Tuning an antibody against a bacterial TusA family protein

The target is a bacterial sulfurtransferase of the TusA family. The site of interest combines a loop bearing aromatic and aliphatic side chains with a neighboring helical surface that is partly hydrophobic and partly charged.

Target sequence: MTGKTAFDREVDCYGLWCPMPIVKASEEMTRMEAGSVLKIISTDSAAEEDFRAWSRKTGNAFLECTRDGELLEIYIRKGA

The binder is an antibody Fv, numbered sequentially along each chain.

Starting heavy and light chains: VH: EVQLVESGGGLVQPGGSLRLSCAASGFTLSLYLIHWVRQAPGKGLEWVASINSNIDFKSYADSVKGRFTISADTSKNTAYLQMNSLRAEDTAVYYCARDYQTYIDYWGQGTLVTVSS VL: DIQMTQSPSSLSASVGDRVTITCRASQSIRKYLAWYQQKPGKAPKLLIYSASSLQSGVPSRFSGSRSGTDFTLTISSLQPEDFATYYCQQNRRLPLTFGQGTKVEIK

The predicted pose of the binder on its target:
């Protein structure tokens, strides 16, 4: 079963290393409305913890991280 | 329109200091990754330092660590490069560059730094 | 650090020629490569991002391609305004690294 969390925008960070995934995602967030969901595609093994920490600091909601091999799909809702 | 304007270059003796400024317009500087990239006369491009104030990130090339400090003033929409203990090999045109989505899409015109006795 | 090896270091060509410049990464950088054009006394200008995507406002005679860690910039029909130095740059990770440049000169 391949049910997926709904999202409004997607950012591709496949193969990027710190800090590039956070930089890229933060830039996309500036173009989003509050309550919208960003999906981040990453292969950086540290990305889940980095995005959890970033979400806490910025008031965004970390919704989910799913893993398929080296592939991470991270979902974050933009706060107010 | 997006613009970056560097200033603060000049002639300085070895061991001296300079502060470069990169005044941004047409975008909020603190929301982007900003690079300093230099080019020695007749040579290629060399990355020097980066800042993203929004995520509290700074990074430096090994050749300048401990001597150069990158910073930004959000209220002035300006990035700075403080260069201390300057050496002859630091002689270059210094460009300020905006990174968007992992690619540099805008460059300033550059400011020349000459380190000479 | 990721080294970018660019070739040739210079070439001579005539208006209308097809020009090919290559860049090799010392390790996989996937699509995270950009091409820049620099004219004397001017700042670099972005031509190609993501290895093959054309930046807005750049003529369609410019194209980029990738095969593994080898990247190619092609100018299909060289124009007088294309005489410049071209640089590749990887942006997969810091430190950002550039090829040493390819100067395209009039024959």
């Amino acid at each position: 079963m391949t049910g997926k969390t709904a999202f409004d925008r997607e950012v591709d960070c496949y193969g990027l290393w710190c800090p590039m995934p956070i930089v890229k995602a933060s830039e996309e967030m500036t173009r989003m409305e509050a309550g919208s969901v960003l999906k981040i595609i990453s292969t950086d093994s540290a990305a889940e913890e980095d995005f959890r920490a970033w979400s806490r600091k910025t008031g965004n909601a970390f919704l989910e991280c799913t893993r398929d091999g080296e592939l991470l799909e991270i979902y974050i809702r933009k706060g107010a | 329109e997006v613009q970056l304007v560097e200033s603060g270059g000049g002639l300085v003796q070895p061991g001296g200091s300079l502060r470069l400024s990169c005044a941004a317009s047409g975008f909020t500087l603190s929301l982007y990754l900003i690079h300093w990239v230099r080019q020695a006369p007749g040579k290629g491009l060399e990355w020097v330092a980066s800042i993203n104030s929004n995520i509290d990130f700074k990074s430096y090339a090994d050749s300048v660590k401990g001597r150069f400090t990158i910073s930004a003033d959000t209220s002035k929409n300006t990035a700075y490069l403080q260069m201390n203990s300057l050496r002859a090999e630091d002689t270059a045109v210094y460009y300020c560059a905006r990174d968007y989505q992992t690619y540099i899409d805008y460059w300033g015109q550059g400011t020349l730094v000459t380190v000479s006795s | 650090d990721i080294q970018m090896t660019q070739s040739p270091s210079s070439l001579s060509a005539s208006v209308g020629d097809r020009v090919t410049i290559t860049c090799r990464a010392s390790q996989s950088i996937r699509k995270y490569l950009a091409w820049y054009q620099q004219k004397p006394g001017k700042a670099p200008k972005l031509l190609i991002y993501s290895a093959s995507s054309l930046q807005s406002g750049v003529p369609s005679r410019f194209s980029g391609s990738r095969s593994g860690t080898d990247f190619t910039l092609t100018i299909s029909s060289l124009q007088p305004e294309d005489f410049a130095t071209y640089y590749c740059q990887q942006n997969r990770r810091l430190p950002l690294t550039f090829g040493q440049g390819t100067k395209v000169e009039i024959k």

All structures and outcomes here are computed predictions, not laboratory measurements. Each round mutates the baseline, meaning the best design so far, and mutations carry forward only when they create a new baseline.

1. What does heavy F57→W + light R30→K do? The pair scores far below the starting baseline. Originally, heavy F57 rests against target P19 and light R30 against target Y14. The mutant cannot be placed reliably on the target, so although both swaps look conservative, there are no new contacts to show which is responsible.

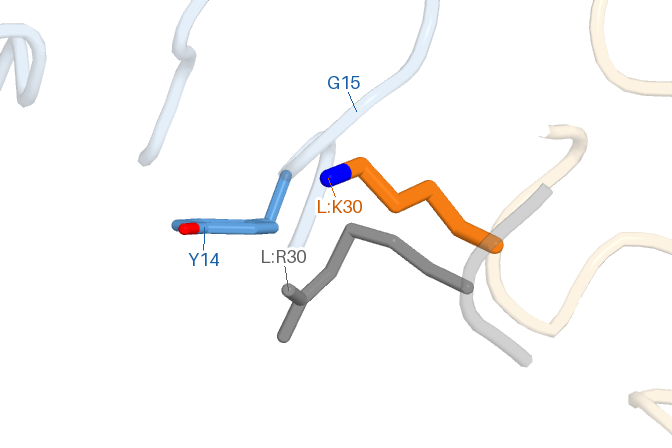
Light R30→K near target Y14 and G15, with the old side chain in gray, the new one in orange and target residues in blue. Dashes in these pictures mark polar contacts in a single prediction; a bond that most other predictions lack is treated as absent in the text.

2. How does light R30→M fare alone? It scores about level with the baseline and is not kept. Methionine still touches target Y14 and adds G15, while heavy T102 reaches target M20. However, light Y32 stops packing against target Y14 and G15, and light L94 leaves target M20. These gains and losses may cancel.

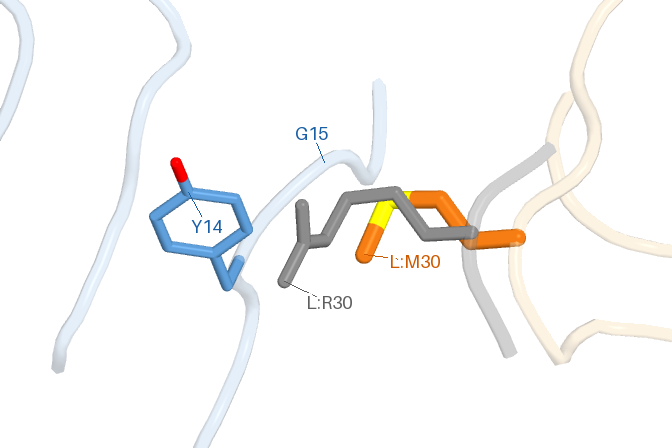
Light R30→M beside target Y14 and G15.

3. What about heavy D56→W + light R92→S? This pair is expected to enhance affinity and becomes the baseline. Heavy D56 has no consistent partner, whereas tryptophan lies against target K57 and T58. Light S92 gives up arginine's hydrogen bond to target G15 and its packing on the loop, but preserves the backbone-to-backbone hydrogen bond with target W17. A broad ring suits the nonpolar parts of lysine and threonine, which may explain the gain, though neither mutation is tested alone.

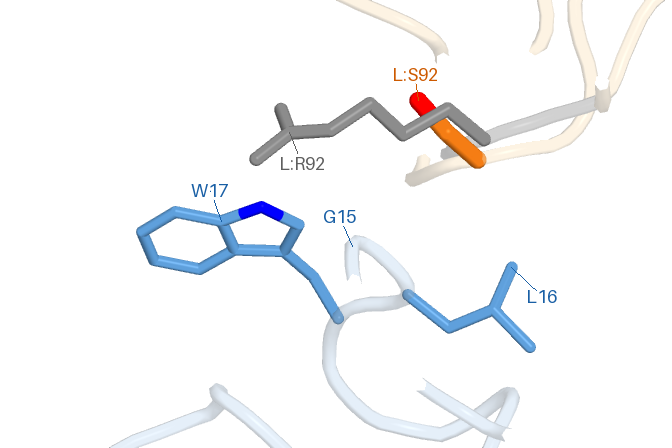
Light R92→S with target G15, L16 and W17.

4. How does heavy I55→F + heavy Q101→K compare? It scores far below the baseline. Phenylalanine retains isoleucine's contacts with target I22, V23 and W54 and adds P19, but neighboring heavy W56 loses target T58. Lysine keeps the backbone hydrogen bond to target E27 while dropping glutamine's side-chain bond to it and the packing against target K24. Either mutation could be costly.

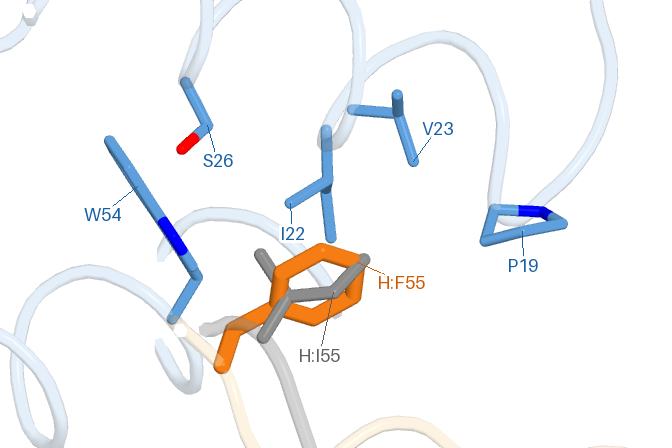
Heavy I55→F among target P19, I22, V23, S26 and W54.

5. What happens with heavy I55→T? It is expected to reduce affinity sharply. Isoleucine sits against the hydrophobic patch of target I22, V23 and W54, and the threonine variant yields no trustworthy complex. Threonine is also branched, but it is smaller and polar, so it is probably a poor match for this patch.

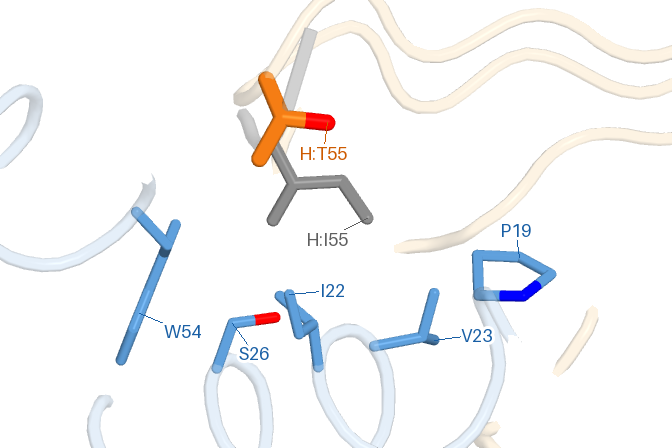
Heavy I55→T, overlaid on the earlier design's pose, with target P19, I22, V23, S26 and W54.

6. Where does heavy L33→I + light Y32→F land? It scores far below the baseline. Heavy L33 normally touches target M20 and V23, while light Y32 lies along target G15 and L16 and hydrogen-bonds to the backbone of Y14. The mutant's placement is uncertain. Losing the tyrosine hydroxyl is a plausible cause, but so is the altered branching at heavy 33.

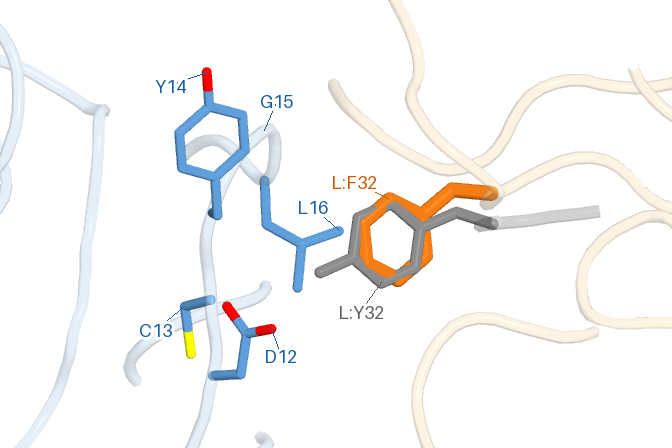
Light Y32→F beside target residues D12 through L16.

7. What comes of heavy Q101→R + light Y32→V? Together they are expected to reduce affinity. Arginine makes a salt bridge with target E28, but approaches the similarly charged target R31 and loses both the side-chain hydrogen bond to E27 and the contact with K24. Valine touches only target L16, abandoning G15 and the Y14 backbone. The salt bridge seems insufficient to offset all this.

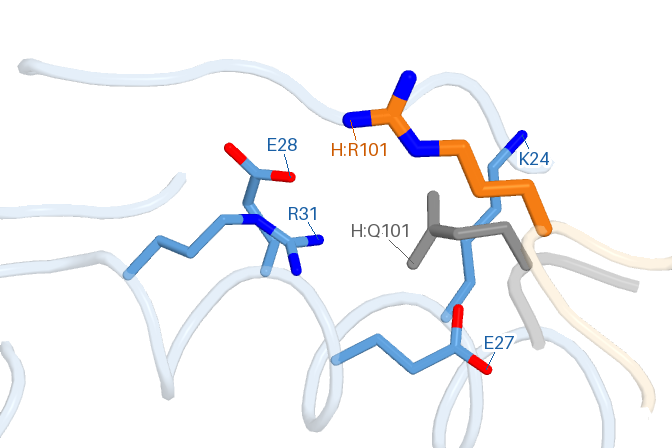
Heavy Q101→R with target K24, E27, E28 and R31.

8. And heavy Q101→Y by itself? The variant scores below the baseline. Its ring covers target V23, K24 and E27, but glutamine's hydrogen bonds to E27 disappear. Other contacts shift too: heavy L33 and I55 both leave target V23, heavy L33 reaches target P19, and heavy N54 bonds to target S26. Lysine, arginine and tyrosine all forfeit the side-chain bond to target E27, suggesting that it matters in this baseline.

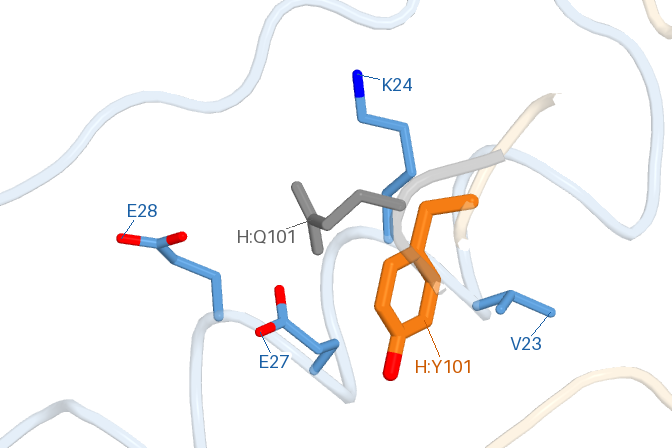
Heavy Q101→Y with target V23, K24, E27 and E28.

9. What is the effect of heavy I55→Y? It is expected to reduce affinity greatly. Tyrosine still meets target I22 and W54 but misses V23, and light R30 loses a hydrogen bond to the backbone of target Y14. Alongside the phenylalanine and threonine variants, this suggests that the patch favors isoleucine's shape as well as its hydrophobicity.

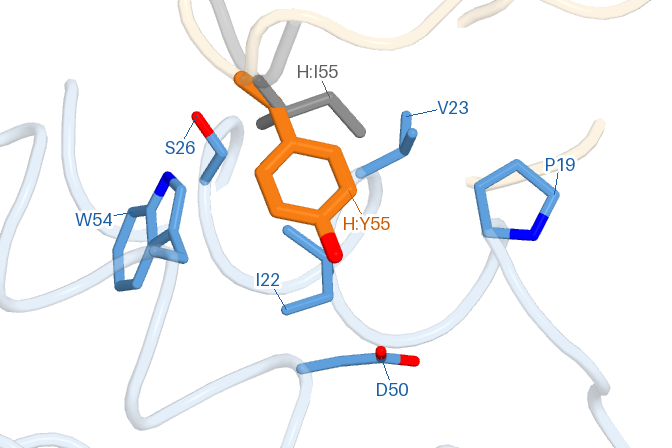
Heavy I55→Y among target P19, I22, V23, S26, D50 and W54.

10. How does light N91→I + light L94→V perform? The combination scores below the baseline. Light N91 only grazes target L16 and M20, and isoleucine makes fuller contact with M20. Meanwhile, the shorter valine at light 94 keeps target P19 but loses M20. New hydrogen bonds from heavy N54 to target S26 and from heavy Q101 to the target K24 backbone apparently do not compensate.

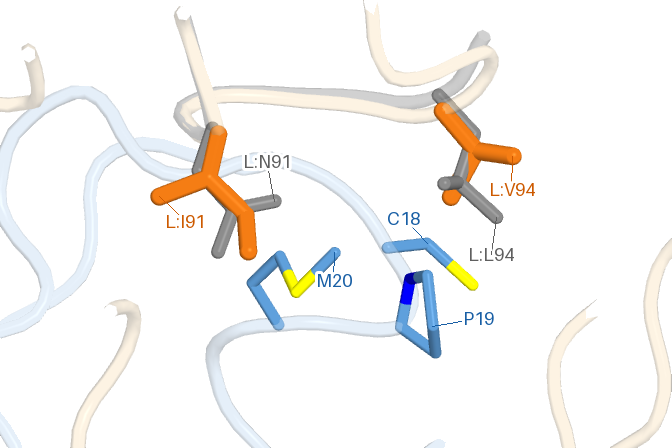
Light N91→I + light L94→V near target C18, P19 and M20.

11. What does light L94→V do on its own? It too scores below the baseline. Leucine spans target P19 and M20, whereas valine, one carbon smaller, reaches only P19. This mutation is therefore enough to cause a drop, probably because the position needs leucine's reach.

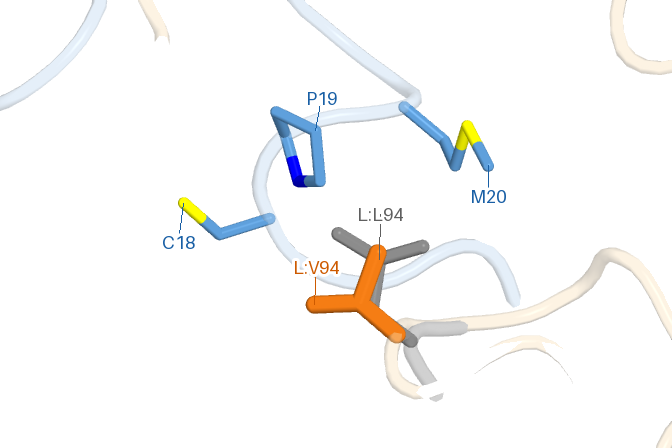
Light L94→V near target C18, P19 and M20.

12. What follows from light S92→F + light L96→F? The pair is expected to reduce affinity by a wide margin. Light F92 leans on target G15 and L16 but loses the backbone hydrogen bond with W17, while light F96 turns a glancing contact with target M20 into packing. Light Y32 also loses target G15 and its bond to Y14, and heavy T102 shifts from target L16 to M20 and K24. The added bulk may disturb how the antibody sits on the loop.

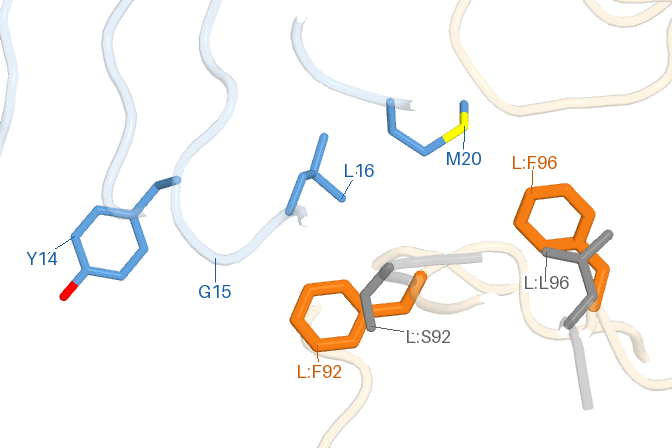
Light S92→F + light L96→F with target Y14, G15, L16 and M20.

13. How about heavy L33→F + heavy D99→S? This design scores above the baseline and replaces it. Phenylalanine keeps leucine's contacts with target M20 and V23 and extends to P19. Serine barely meets target E27, but it removes a negative charge that sat close to that glutamate. Wider hydrophobic coverage and less repulsion are both plausible contributors, and this round cannot separate them.

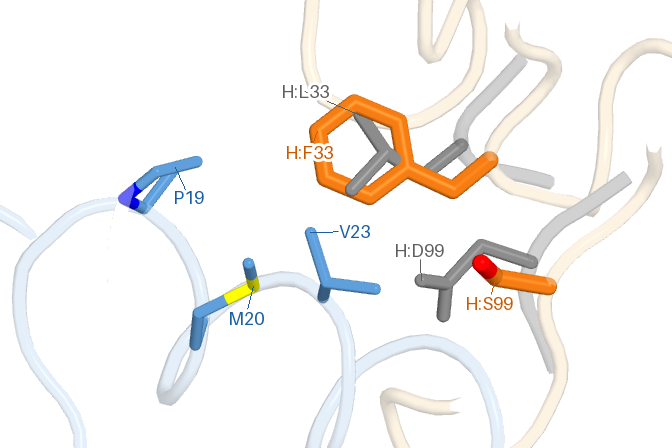
Heavy L33→F + heavy D99→S with target P19, M20 and V23.

14. What does heavy N52→M change? It is expected to enhance affinity, and the variant becomes the baseline. Asparagine only skims target V23, while methionine settles against it. Heavy N54 gains a hydrogen bond to target S26, and contact with target K24 passes from heavy Q101 to heavy T102. A flexible, nonpolar side chain probably suits the valine better than a polar amide does.

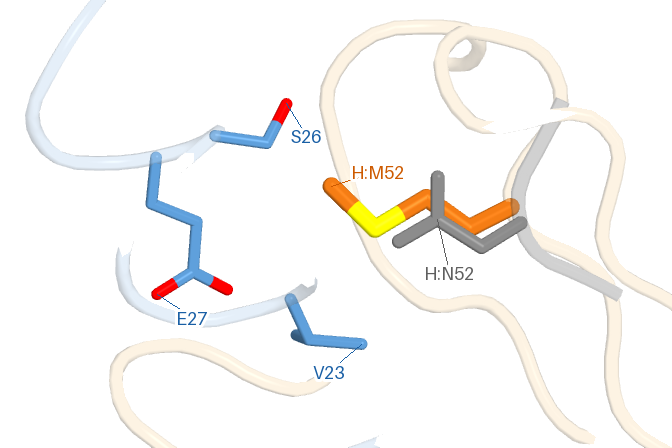
Heavy N52→M near target V23, S26 and E27.

15. How does the design respond to heavy T102→P? It scores far below the baseline. Threonine touches target L16 and K24, linking the loop and the helix, whereas the proline variant has no dependable binding arrangement. Proline restricts the backbone and removes its amide hydrogen, so it may distort this heavy-chain loop.

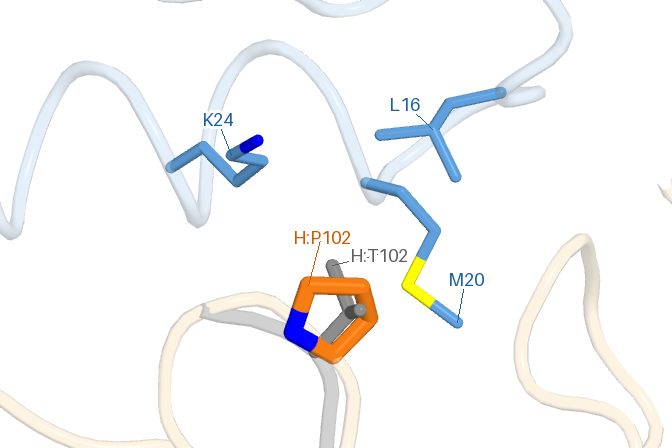
Heavy T102→P, overlaid on the earlier design's pose, with target L16, M20 and K24.

16. Where does light N91→Y leave things? Predicted affinity is essentially unchanged, and the baseline stays. Despite its size, tyrosine only brushes target L16 and M20, just as asparagine does. Elsewhere, heavy Y32 picks up target E27, heavy Y100 loses that contact and its hydrogen bond to target R31, and heavy T102 leaves target K24. These shifts do not clearly explain the tie.

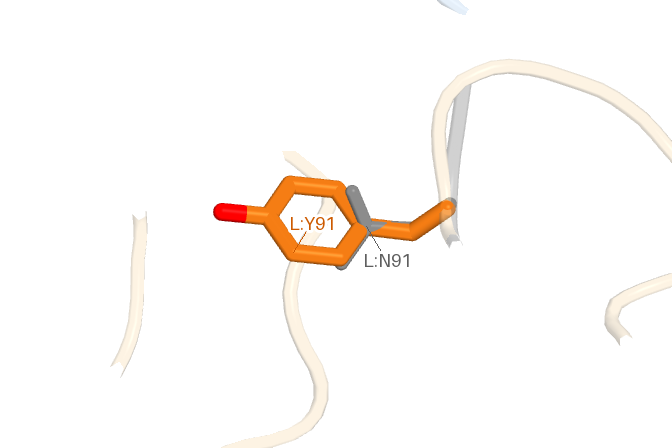
Light N91→Y, with no target residue close enough to be drawn.

17. What results from light S92→D? This mutation is expected to reduce affinity severely. Serine bonds to target W17 through the backbone, and the aspartate variant cannot be positioned with confidence. Arginine and serine both support that bond, so a negative charge beside the loop's carbonyls may be the problem, though no contacts confirm it.

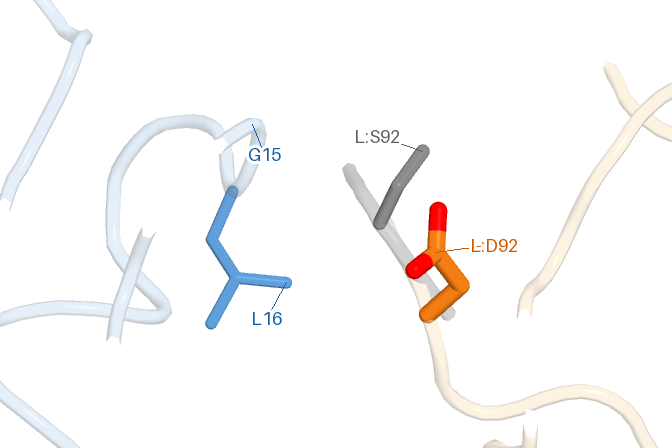
Light S92→D beside target G15 and L16.

18. How does heavy I55→H + heavy W56→E turn out? It scores far below the baseline. Histidine hydrogen-bonds to target S26 and W54 but leaves I22 and V23, and heavy N54 loses its own bond to target S26. Glutamate trades tryptophan's packing against target K57 and T58 for a salt bridge with K57. The new polar contacts appear to be a poor exchange for hydrophobic coverage.

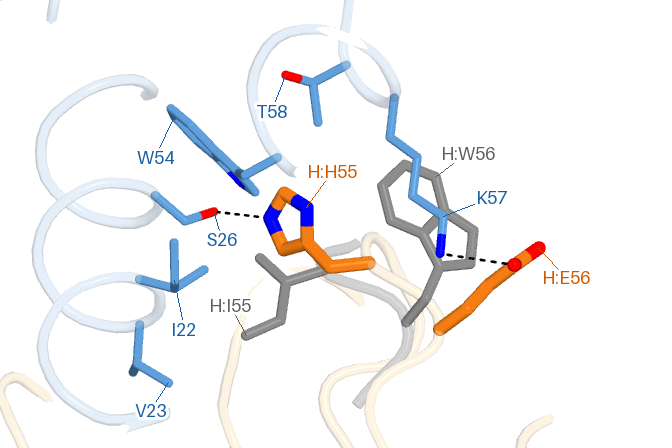
Heavy I55→H + heavy W56→E with target I22, V23, S26, W54, K57 and T58.

The best design is the one from round 14, which scores far above the start. It carries heavy L33→F + heavy N52→M + heavy D56→W + heavy D99→S + light R92→S, and its interface is predicted with confidence.

Final heavy and light chains: VH: EVQLVESGGGLVQPGGSLRLSCAASGFTLSLYFIHWVRQAPGKGLEWVASIMSNIWFKSYADSVKGRFTISADTSKNTAYLQMNSLRAEDTAVYYCARSYQTYIDYWGQGTLVTVSS VL: DIQMTQSPSSLSASVGDRVTITCRASQSIRKYLAWYQQKPGKAPKLLIYSASSLQSGVPSRFSGSRSGTDFTLTISSLQPEDFATYYCQQNSRLPLTFGQGTKVEIK

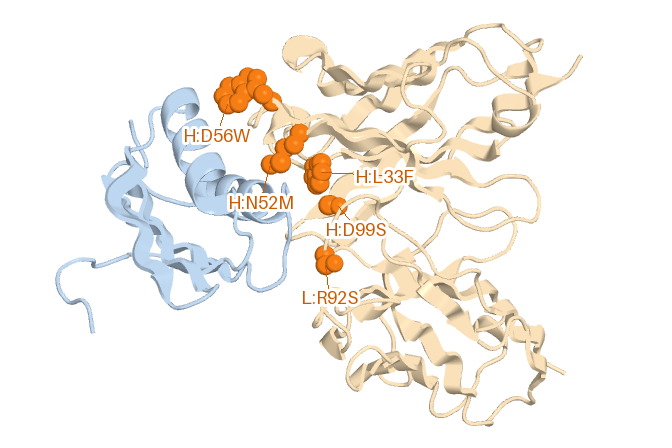
The whole final complex, with the target in pale blue, the binder in pale orange and side chains that differ from the start as orange spheres.

For this target, the predictions favor well-fitted hydrophobic coverage of P19, M20, I22, V23 and W54. The binder supplies it through aromatic rings at heavy 33 and 57, methionine at heavy 52, isoleucine at heavy 55 and leucine at light 94. Tryptophan at heavy 56 extends that surface to target K57 and T58.

Around this core, the favored designs preserve specific hydrogen bonds. Light Y32 holds the backbone of target Y14, and a small, neutral serine at light 92 pairs with the backbone of target W17. Along the helix, heavy N54 bonds to target S26, heavy Y100 to target R31, and heavy Q101 to target E27, through its backbone in the final design. Heavy T102 bridges target L16 and K24, and an uncharged heavy 99 avoids facing target E27 with another acid.

The predictions argue against polar or aromatic replacements at heavy 55, swapping out heavy Q101, proline at heavy 102, a shorter side chain at light 94, aspartate at light 92, and paired phenylalanines at light 92 and 96. A new salt bridge or extra packing tends not to improve predicted affinity when it comes at the cost of the hydrophobic fit or the loop's backbone hydrogen bonds.